Target, an S1 motif domain-containing protein from Lentzea: MPVWFRRQPRYGPGVDEDQQRWERFSAHLELGQRFTGTVVLVPRPGAIGVFVDLGLPFGGFVDVLRLPREVERWPQVGTVTTFEVVWFDDRQQIRLKPLDPAYCA

Starting design, a 69-residue minibinder: MKKKFEKLMEEALSKLGTPEEQYIFEEMVEERKEKYKYSLEKKGIPVSSSDEYFEKMVKIMIRRLERLN

Co-folded model of the target and the binder:
């Protein structure tokens, strides 16, 4: 599992550094921005969502409500497709939706 | 006495098998709360609590989880 998928509390002097890197990076993100990415993890097919490697220092996530109800329509690990940024905040994760109609809710 | 939204969250979390899945679900809910607040502020509408809106969202997610079992 890539490091950006682990969400553990951090204590001590290093916490501000990670958040500062995220703030500098996310200052360049825009809602509606498009990326080509690779699905790298599907924790529970039909539930939760899919994690996406965007080739960036921070990972992407498409939650279950932005994916089809039919699990057989979900992109599998290794699928390369395009995504759109739908949200980001201080949680160091890029929230996405798929653009290819085959993978849309 | 727990609020209705908190009971729904507990129900949804109980259908998830791991702490990692539970954490992800909680983040999904928080994202939507932040987007809702942002959309109201953009329109100049005062933010008011709307637990009912988020209750509907959590119920939909519970139903999707149940259909997988």
């Amino acid at each position: 599992m890539p490091v950006w998928f682990r969400r553990q509390p951090r204590y001590g002097p290093g916490v501000d550094e990670d958040q500062q890197r995220w703030e500098r990076f996310s200052a360049h993100l825009e809602l509606g921005q498009r990326f080509t990415g690779t699905v790298v993890l599907v924790p529970r097919p039909g539930a939760i969502g899919v994690f996406v490697d965007l080739g960036l220092p921070f990972g992407g996530f498409v939650d279950v409500l932005r994916l089809p109800r039919e699990v057989e329509r979900w992109p599998q690990v290794g699928t390369v497709t395009t995504f759109e940024v739908v949200w980001f905040d201080d949680r160091q994760q890029i929230r996405l939706k798929p653009l290819d109609p085959a993978y849309c809710a | 006495m727990k609020k209705k939204f908190e009971k729904l969250m507990e129900e949804a979390l109980s259908k998830l098998g791991t702490p990692e899945e539970q954490y992800i679900f909680e983040e999904m809910v928080e994202e939507r709360k932040e987007k809702y607040k942002y959309s109201l502020e953009k329109k100049g509408i005062p933010v008011s609590s709307s637990d009912e809106y988020f209750e509907k969202m959590v119920k939909i997610m519970i139903r999707r989880l149940e259909r997988l079992n």

The site spans strands and loops of the target. Binder helix 2 lies across a hydrophobic patch (Ile48, Phe51, Phe61) and reaches Trp87, passing the charged Asp63, Arg66, Arg91 and Arg95. Helix 3 meets the target loop from Val64 to Arg69. All structures and effects here are computed, and none has been confirmed by experiment.

Step 1 is Arg64→Asn in helix 3. The arginine hydrogen-bonds to the backbone of target Val64, Leu67 and Pro68. The predicted effect is negative. No reliable pose emerges, possibly because asparagine is too short to keep those bonds and offers little hydrophobic contact in exchange.

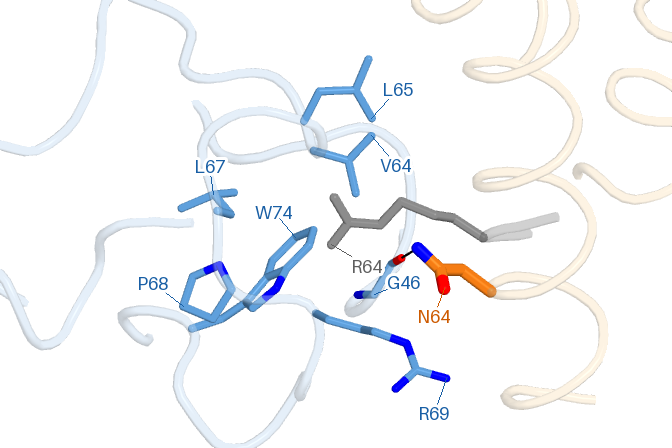
Arg64→Asn beside target Val64, Leu67 and Pro68, with the old side chain gray, the new one orange and target residues blue. Dashes in these pictures mark polar contacts in a single prediction; the text counts only contacts that most of the models share.

Step 2, Leu68→Tyr, replaces a helix 3 residue resting on target Gly46 and Ala47. The modelled interface is about as good as before. Tyrosine bonds to the backbone of target Arg69 and Val71, but binder Glu27 and Glu31 each lose a polar contact, which may cancel the gain.

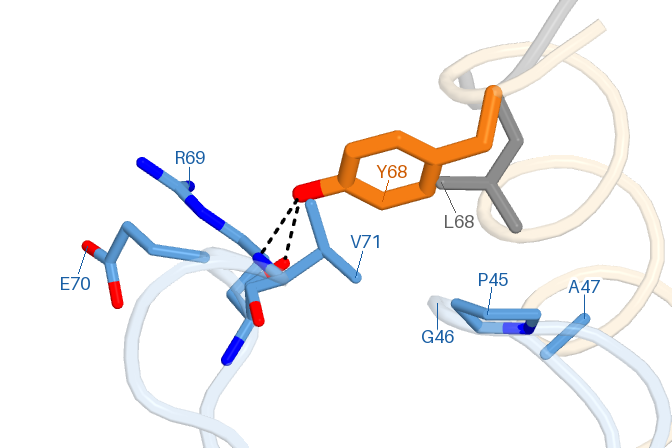
Leu68→Tyr near target Gly46, Ala47, Arg69 and Val71.

In step 3, Tyr23→Pro alters a helix 2 residue that only grazes target Arg7. The variant is expected to be a weaker binder. Its placement is uncertain; proline lacks a backbone NH and probably distorts the helix that carries much of the interface.

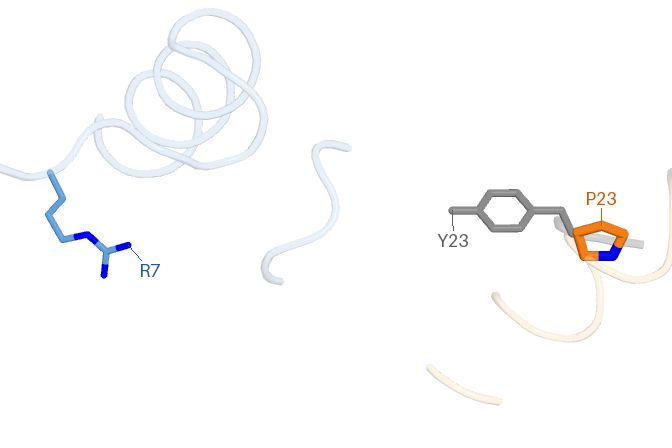
Tyr23→Pro with target Arg7.

Step 4 is Lys35→Glu in helix 2. The lysine lies against target Trp87 and bonds to the Val86 backbone, close to the positive Arg66. The modelled interface improves greatly. Glutamate keeps the Trp87 contact and forms a salt bridge with Arg66, which binder Glu31 gives up. Turning repulsion into attraction likely explains the gain, and this becomes the working design.

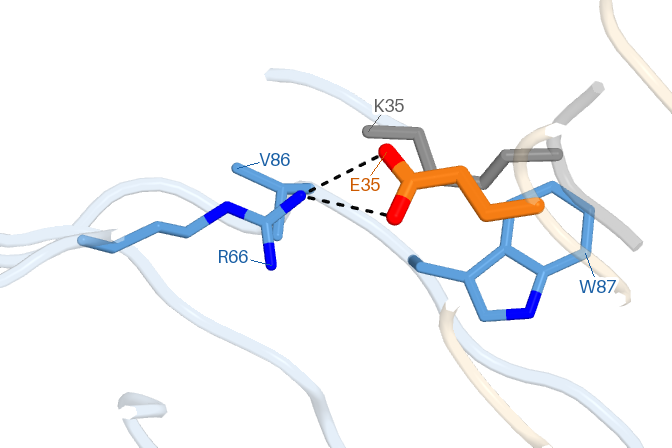
Lys35→Glu among target Arg66, Val86 and Trp87.

Step 5 tries Arg64→Val, again removing the arginine that bonds to the target loop's backbone. The predicted effect is positive, and the replacement is kept. The valine rests on target Leu65, binder Arg67 takes over the backbone bonds, and binder Glu66 pairs with target Arg69. A small hydrophobic residue seems to let helix 3 settle differently, though the comparison with asparagine is imperfect because that variant lacked Glu35.

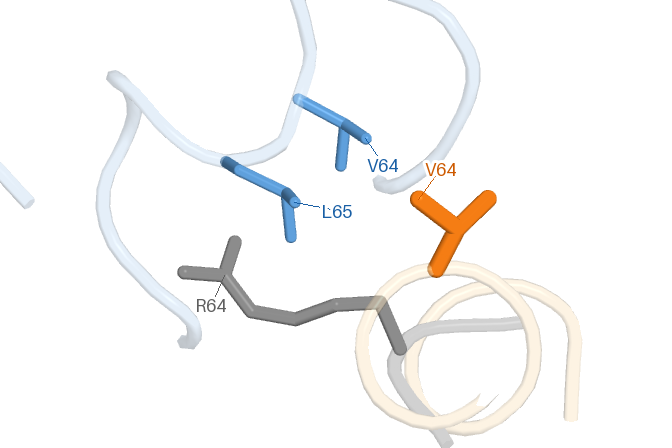
Arg64→Val by target Val64 and Leu65, with the old binder laid onto the new pose.

Step 6, Glu27→Asp, shortens a helix 2 acid that pairs with target Arg91 and has a backbone hydrogen bond to Arg95. The predicted effect is neutral, so Glu27 stays. Aspartate keeps both interactions and adds a salt bridge to Arg95, suggesting that either acid suits this basic patch.

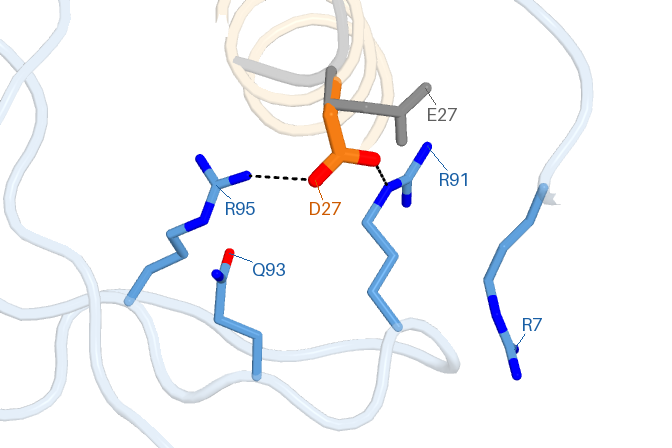
Glu27→Asp near target Arg91 and Arg95.

Step 7 is Arg67→Phe. This binder arginine now bonds to the backbone of target Val64, Leu67 and Pro68, despite the like charge of nearby Arg69. The modelled interface deteriorates sharply. The ring touches target Gly46 and Val71 instead. It cannot donate hydrogen bonds to the loop's carbonyls, which is the likely cost.

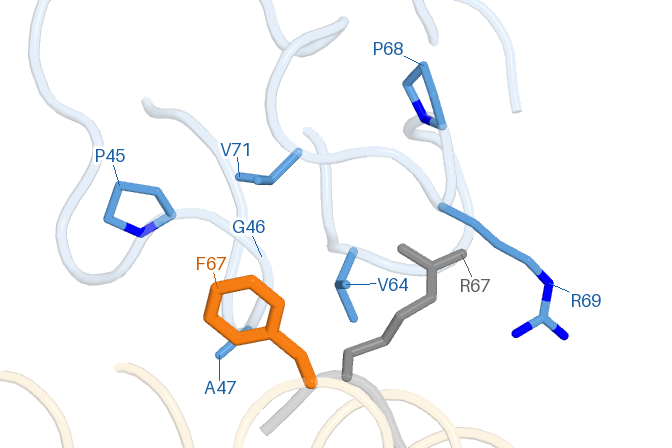
Arg67→Phe amid target Gly46, Val64, Pro68, Arg69 and Val71.

In step 8, Gly17→Glu adds a side chain to a binder loop at the fringe of target Arg44. Predicted binding is essentially unchanged, and the glycine is retained. Glutamate hardly reaches Arg44 either, so opposite charge apparently earns nothing without close contact.

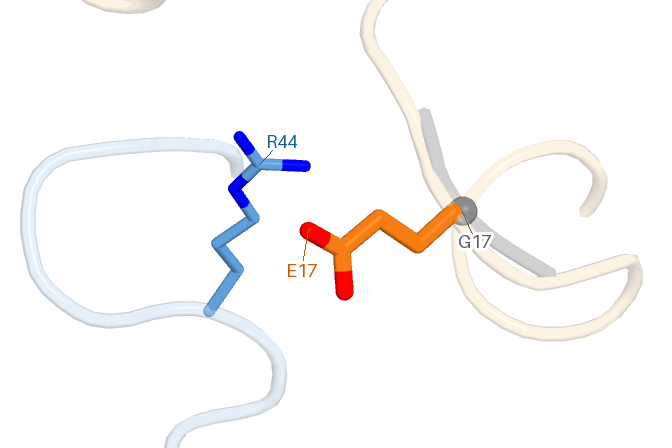
Gly17→Glu with target Arg44.

Step 9, Met28→Ile, changes a helix 2 residue lying against target Phe61 and Asp63. A much weaker binder is expected. Isoleucine keeps both contacts and adds Ile48, so the contacts alone do not explain the loss. Its branched shape may fit less well than a long, flexible methionine.

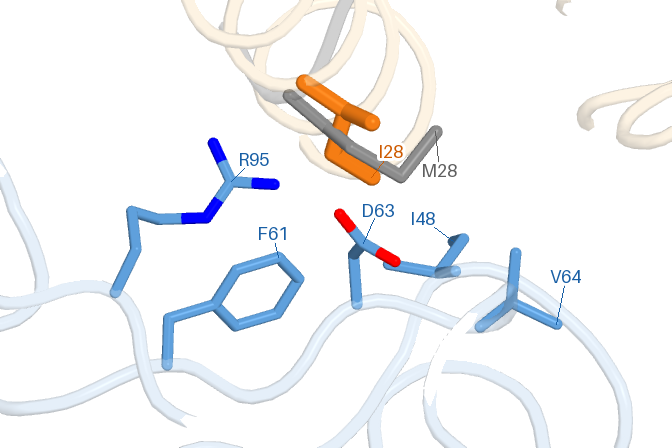
Met28→Ile against target Ile48, Phe61 and Asp63.

Step 10 is Arg67→Leu, at the arginine bonded to the target's Val64–Pro68 backbone. The predicted effect is strongly negative. Leucine still touches target Val64 and Arg69 and removes the charge repulsion, but makes no hydrogen bonds. Together with phenylalanine, this suggests that hydrophobic contact cannot stand in for those bonds.

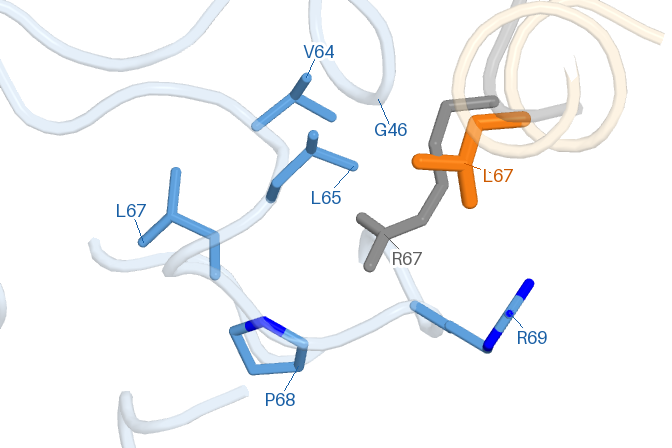
Arg67→Leu beside target Val64, Leu67, Pro68 and Arg69.

Step 11, Arg32→Val, replaces a helix 2 residue that forms a salt bridge with target Asp63 and leans on Leu65, near Arg66. The modelled interface deteriorates markedly. Valine only brushes target Asp63 and Arg95. The lost ion pair and packing probably outweigh any relief from Arg66's positive charge.

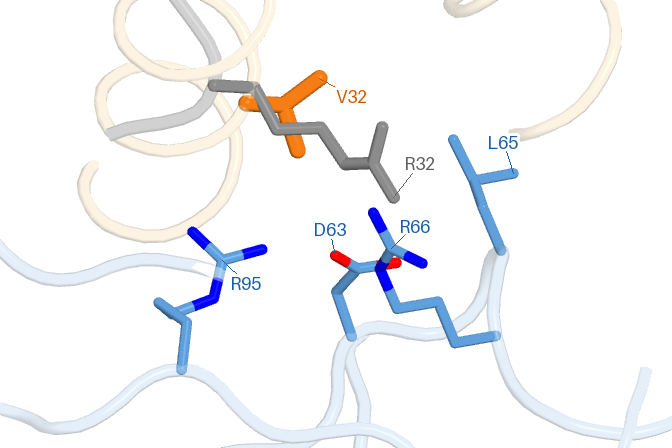
Arg32→Val near target Asp63, Leu65, Arg66 and Arg95.

Step 12 is Glu21→Trp, early in helix 2, where the glutamate pairs with target Arg44 and touches Ile48. This variant is expected to be a far weaker binder. The model cannot place it with confidence. Losing the charge, adding a bulky ring, or both could be responsible.

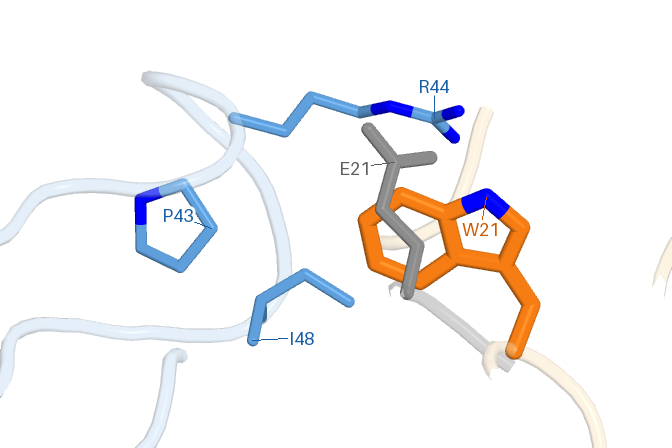
Glu21→Trp by target Pro43, Arg44 and Ile48.

In step 13, Glu31→Ser trims a helix 2 residue that touches target Trp87 and pairs with Arg95, but also sits close to the negative Asp89. The modelled interface improves, and the variant becomes the working design. Serine hydrogen-bonds to both Asp89 and Arg95, while binder Met28 gains a backbone bond to Arg95. A small neutral hydroxyl can donate and accept, which plausibly suits a spot between opposite charges.

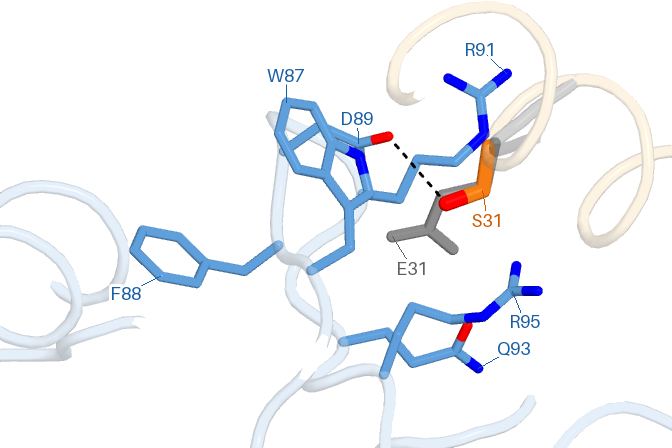
Glu31→Ser among target Trp87, Asp89 and Arg95.

Step 14, Ile24→Leu, swaps isomers where helix 2 nestles against target Pro43, Ile48, Phe51 and Phe61. The predicted effect is negative. Leucine keeps only Pro43 and Phe51, and binder Leu16 also loses Ile48. The patch appears to select for shape as well as hydrophobicity.

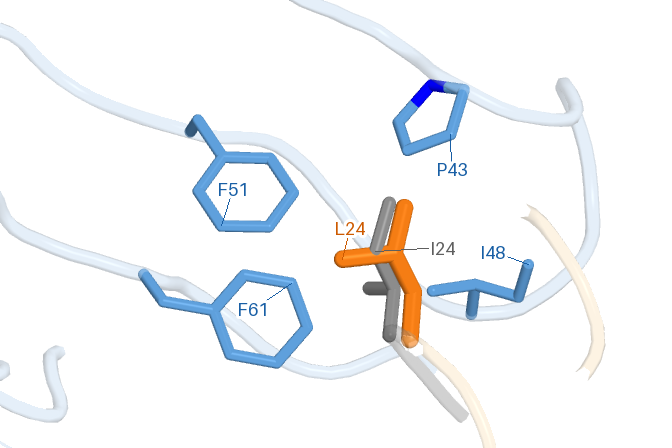
Ile24→Leu against target Pro43, Ile48, Phe51 and Phe61.

Step 15 repeats Met28→Ile with Ser31 in place. The methionine now contacts target Ile48, Phe61 and Asp63, and its backbone bonds to Arg95. Once more a weaker binder is expected. Isoleucine touches the same residues but loses the Arg95 bond, perhaps because branching next to the backbone shifts how the helix sits.

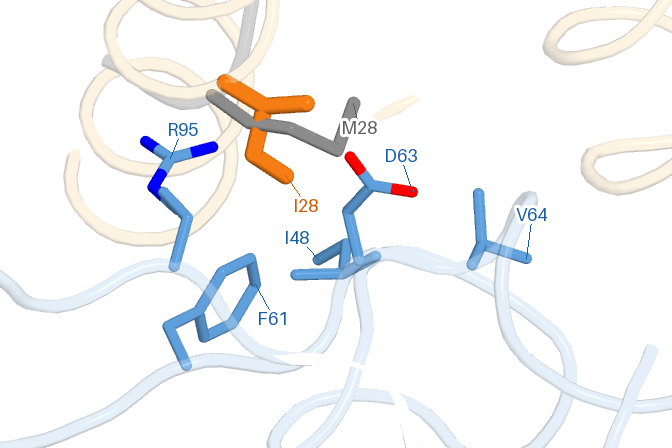
Met28→Ile with target Ile48, Phe61, Asp63 and Arg95.

Step 16 is Ile60→Phe, at a helix 3 residue only marginally in contact with target Leu65. The modelled interface holds about level, and the replacement is not kept. The ring does reach Leu65, but binder Arg32 loses that contact and Ile24 loses target Phe61, so gains and losses may offset each other.

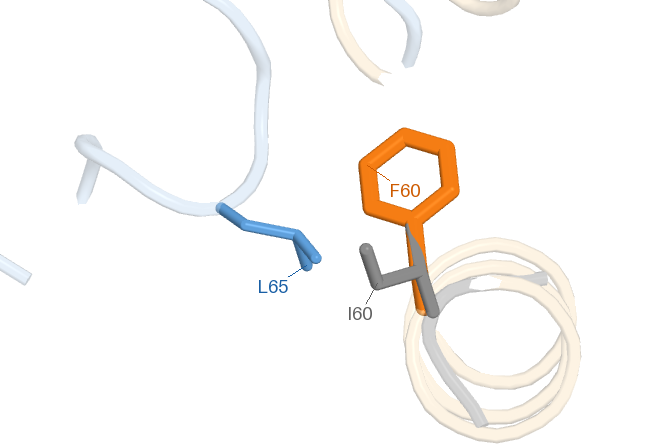
Ile60→Phe beside target Leu65.

Step 17, Met28→Gln, puts a polar side chain of similar length where methionine meets target Ile48, Phe61 and Asp63. The predicted effect is negative. Glutamine keeps Phe61 and hydrogen-bonds to Arg95, but binder Ser31 loses its own Arg95 bond and Ile24 parts from Ile48 and Phe61. Taken with isoleucine, this suggests the position needs a side chain both unbranched and nonpolar.

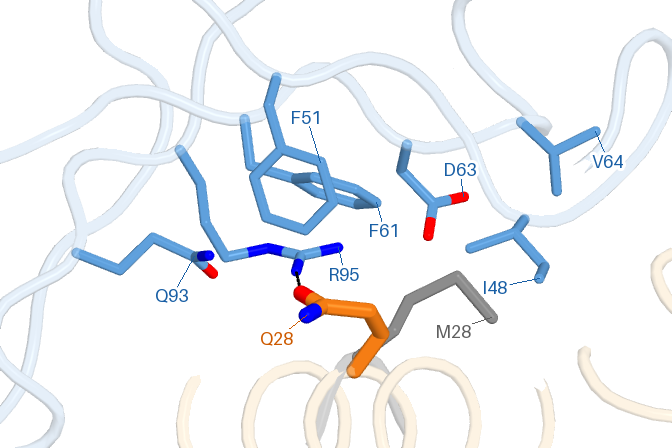
Met28→Gln near target Ile48, Phe61, Asp63 and Arg95.

The best design carries Lys35→Glu, Arg64→Val and Glu31→Ser. Its interface is modelled with confidence, and it is expected to be a much stronger binder than the starting design.

Final design: MKKKFEKLMEEALSKLGTPEEQYIFEEMVESRKEEYKYSLEKKGIPVSSSDEYFEKMVKIMIRVLERLN

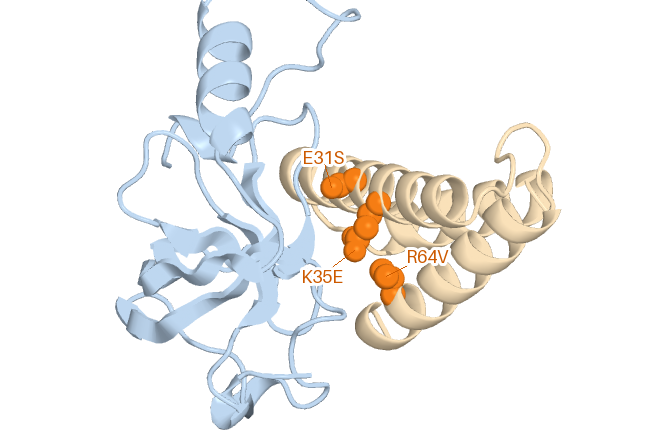
The whole final complex, with the target pale blue, the binder pale orange and side chains that differ from the start as orange spheres.

For this target, the predictions favor a closely fitted hydrophobic center, with binder Ile24 and Met28 on target Ile48, Phe51 and Phe61. Around it they favor matched charges: binder Glu21 facing target Arg44, Arg32 facing Asp63, and Glu35 facing Arg66 while resting on Trp87. Binder position 31 does better with a small, neutral hydrogen-bonding side chain between target Asp89 and Arg95, and position 27 takes either acid. On helix 3, they favor valine at position 64 against target Leu65, with Arg67 donating hydrogen bonds to the target loop's backbone.

The predictions disfavor proline within helix 2, a positive charge at binder position 35, reshaping the side chains at 24 and 28, and hydrophobic replacements for Glu21, Arg32 or Arg67. The larger side chains tried at binder positions 17, 60 and 68 bring no clear predicted benefit.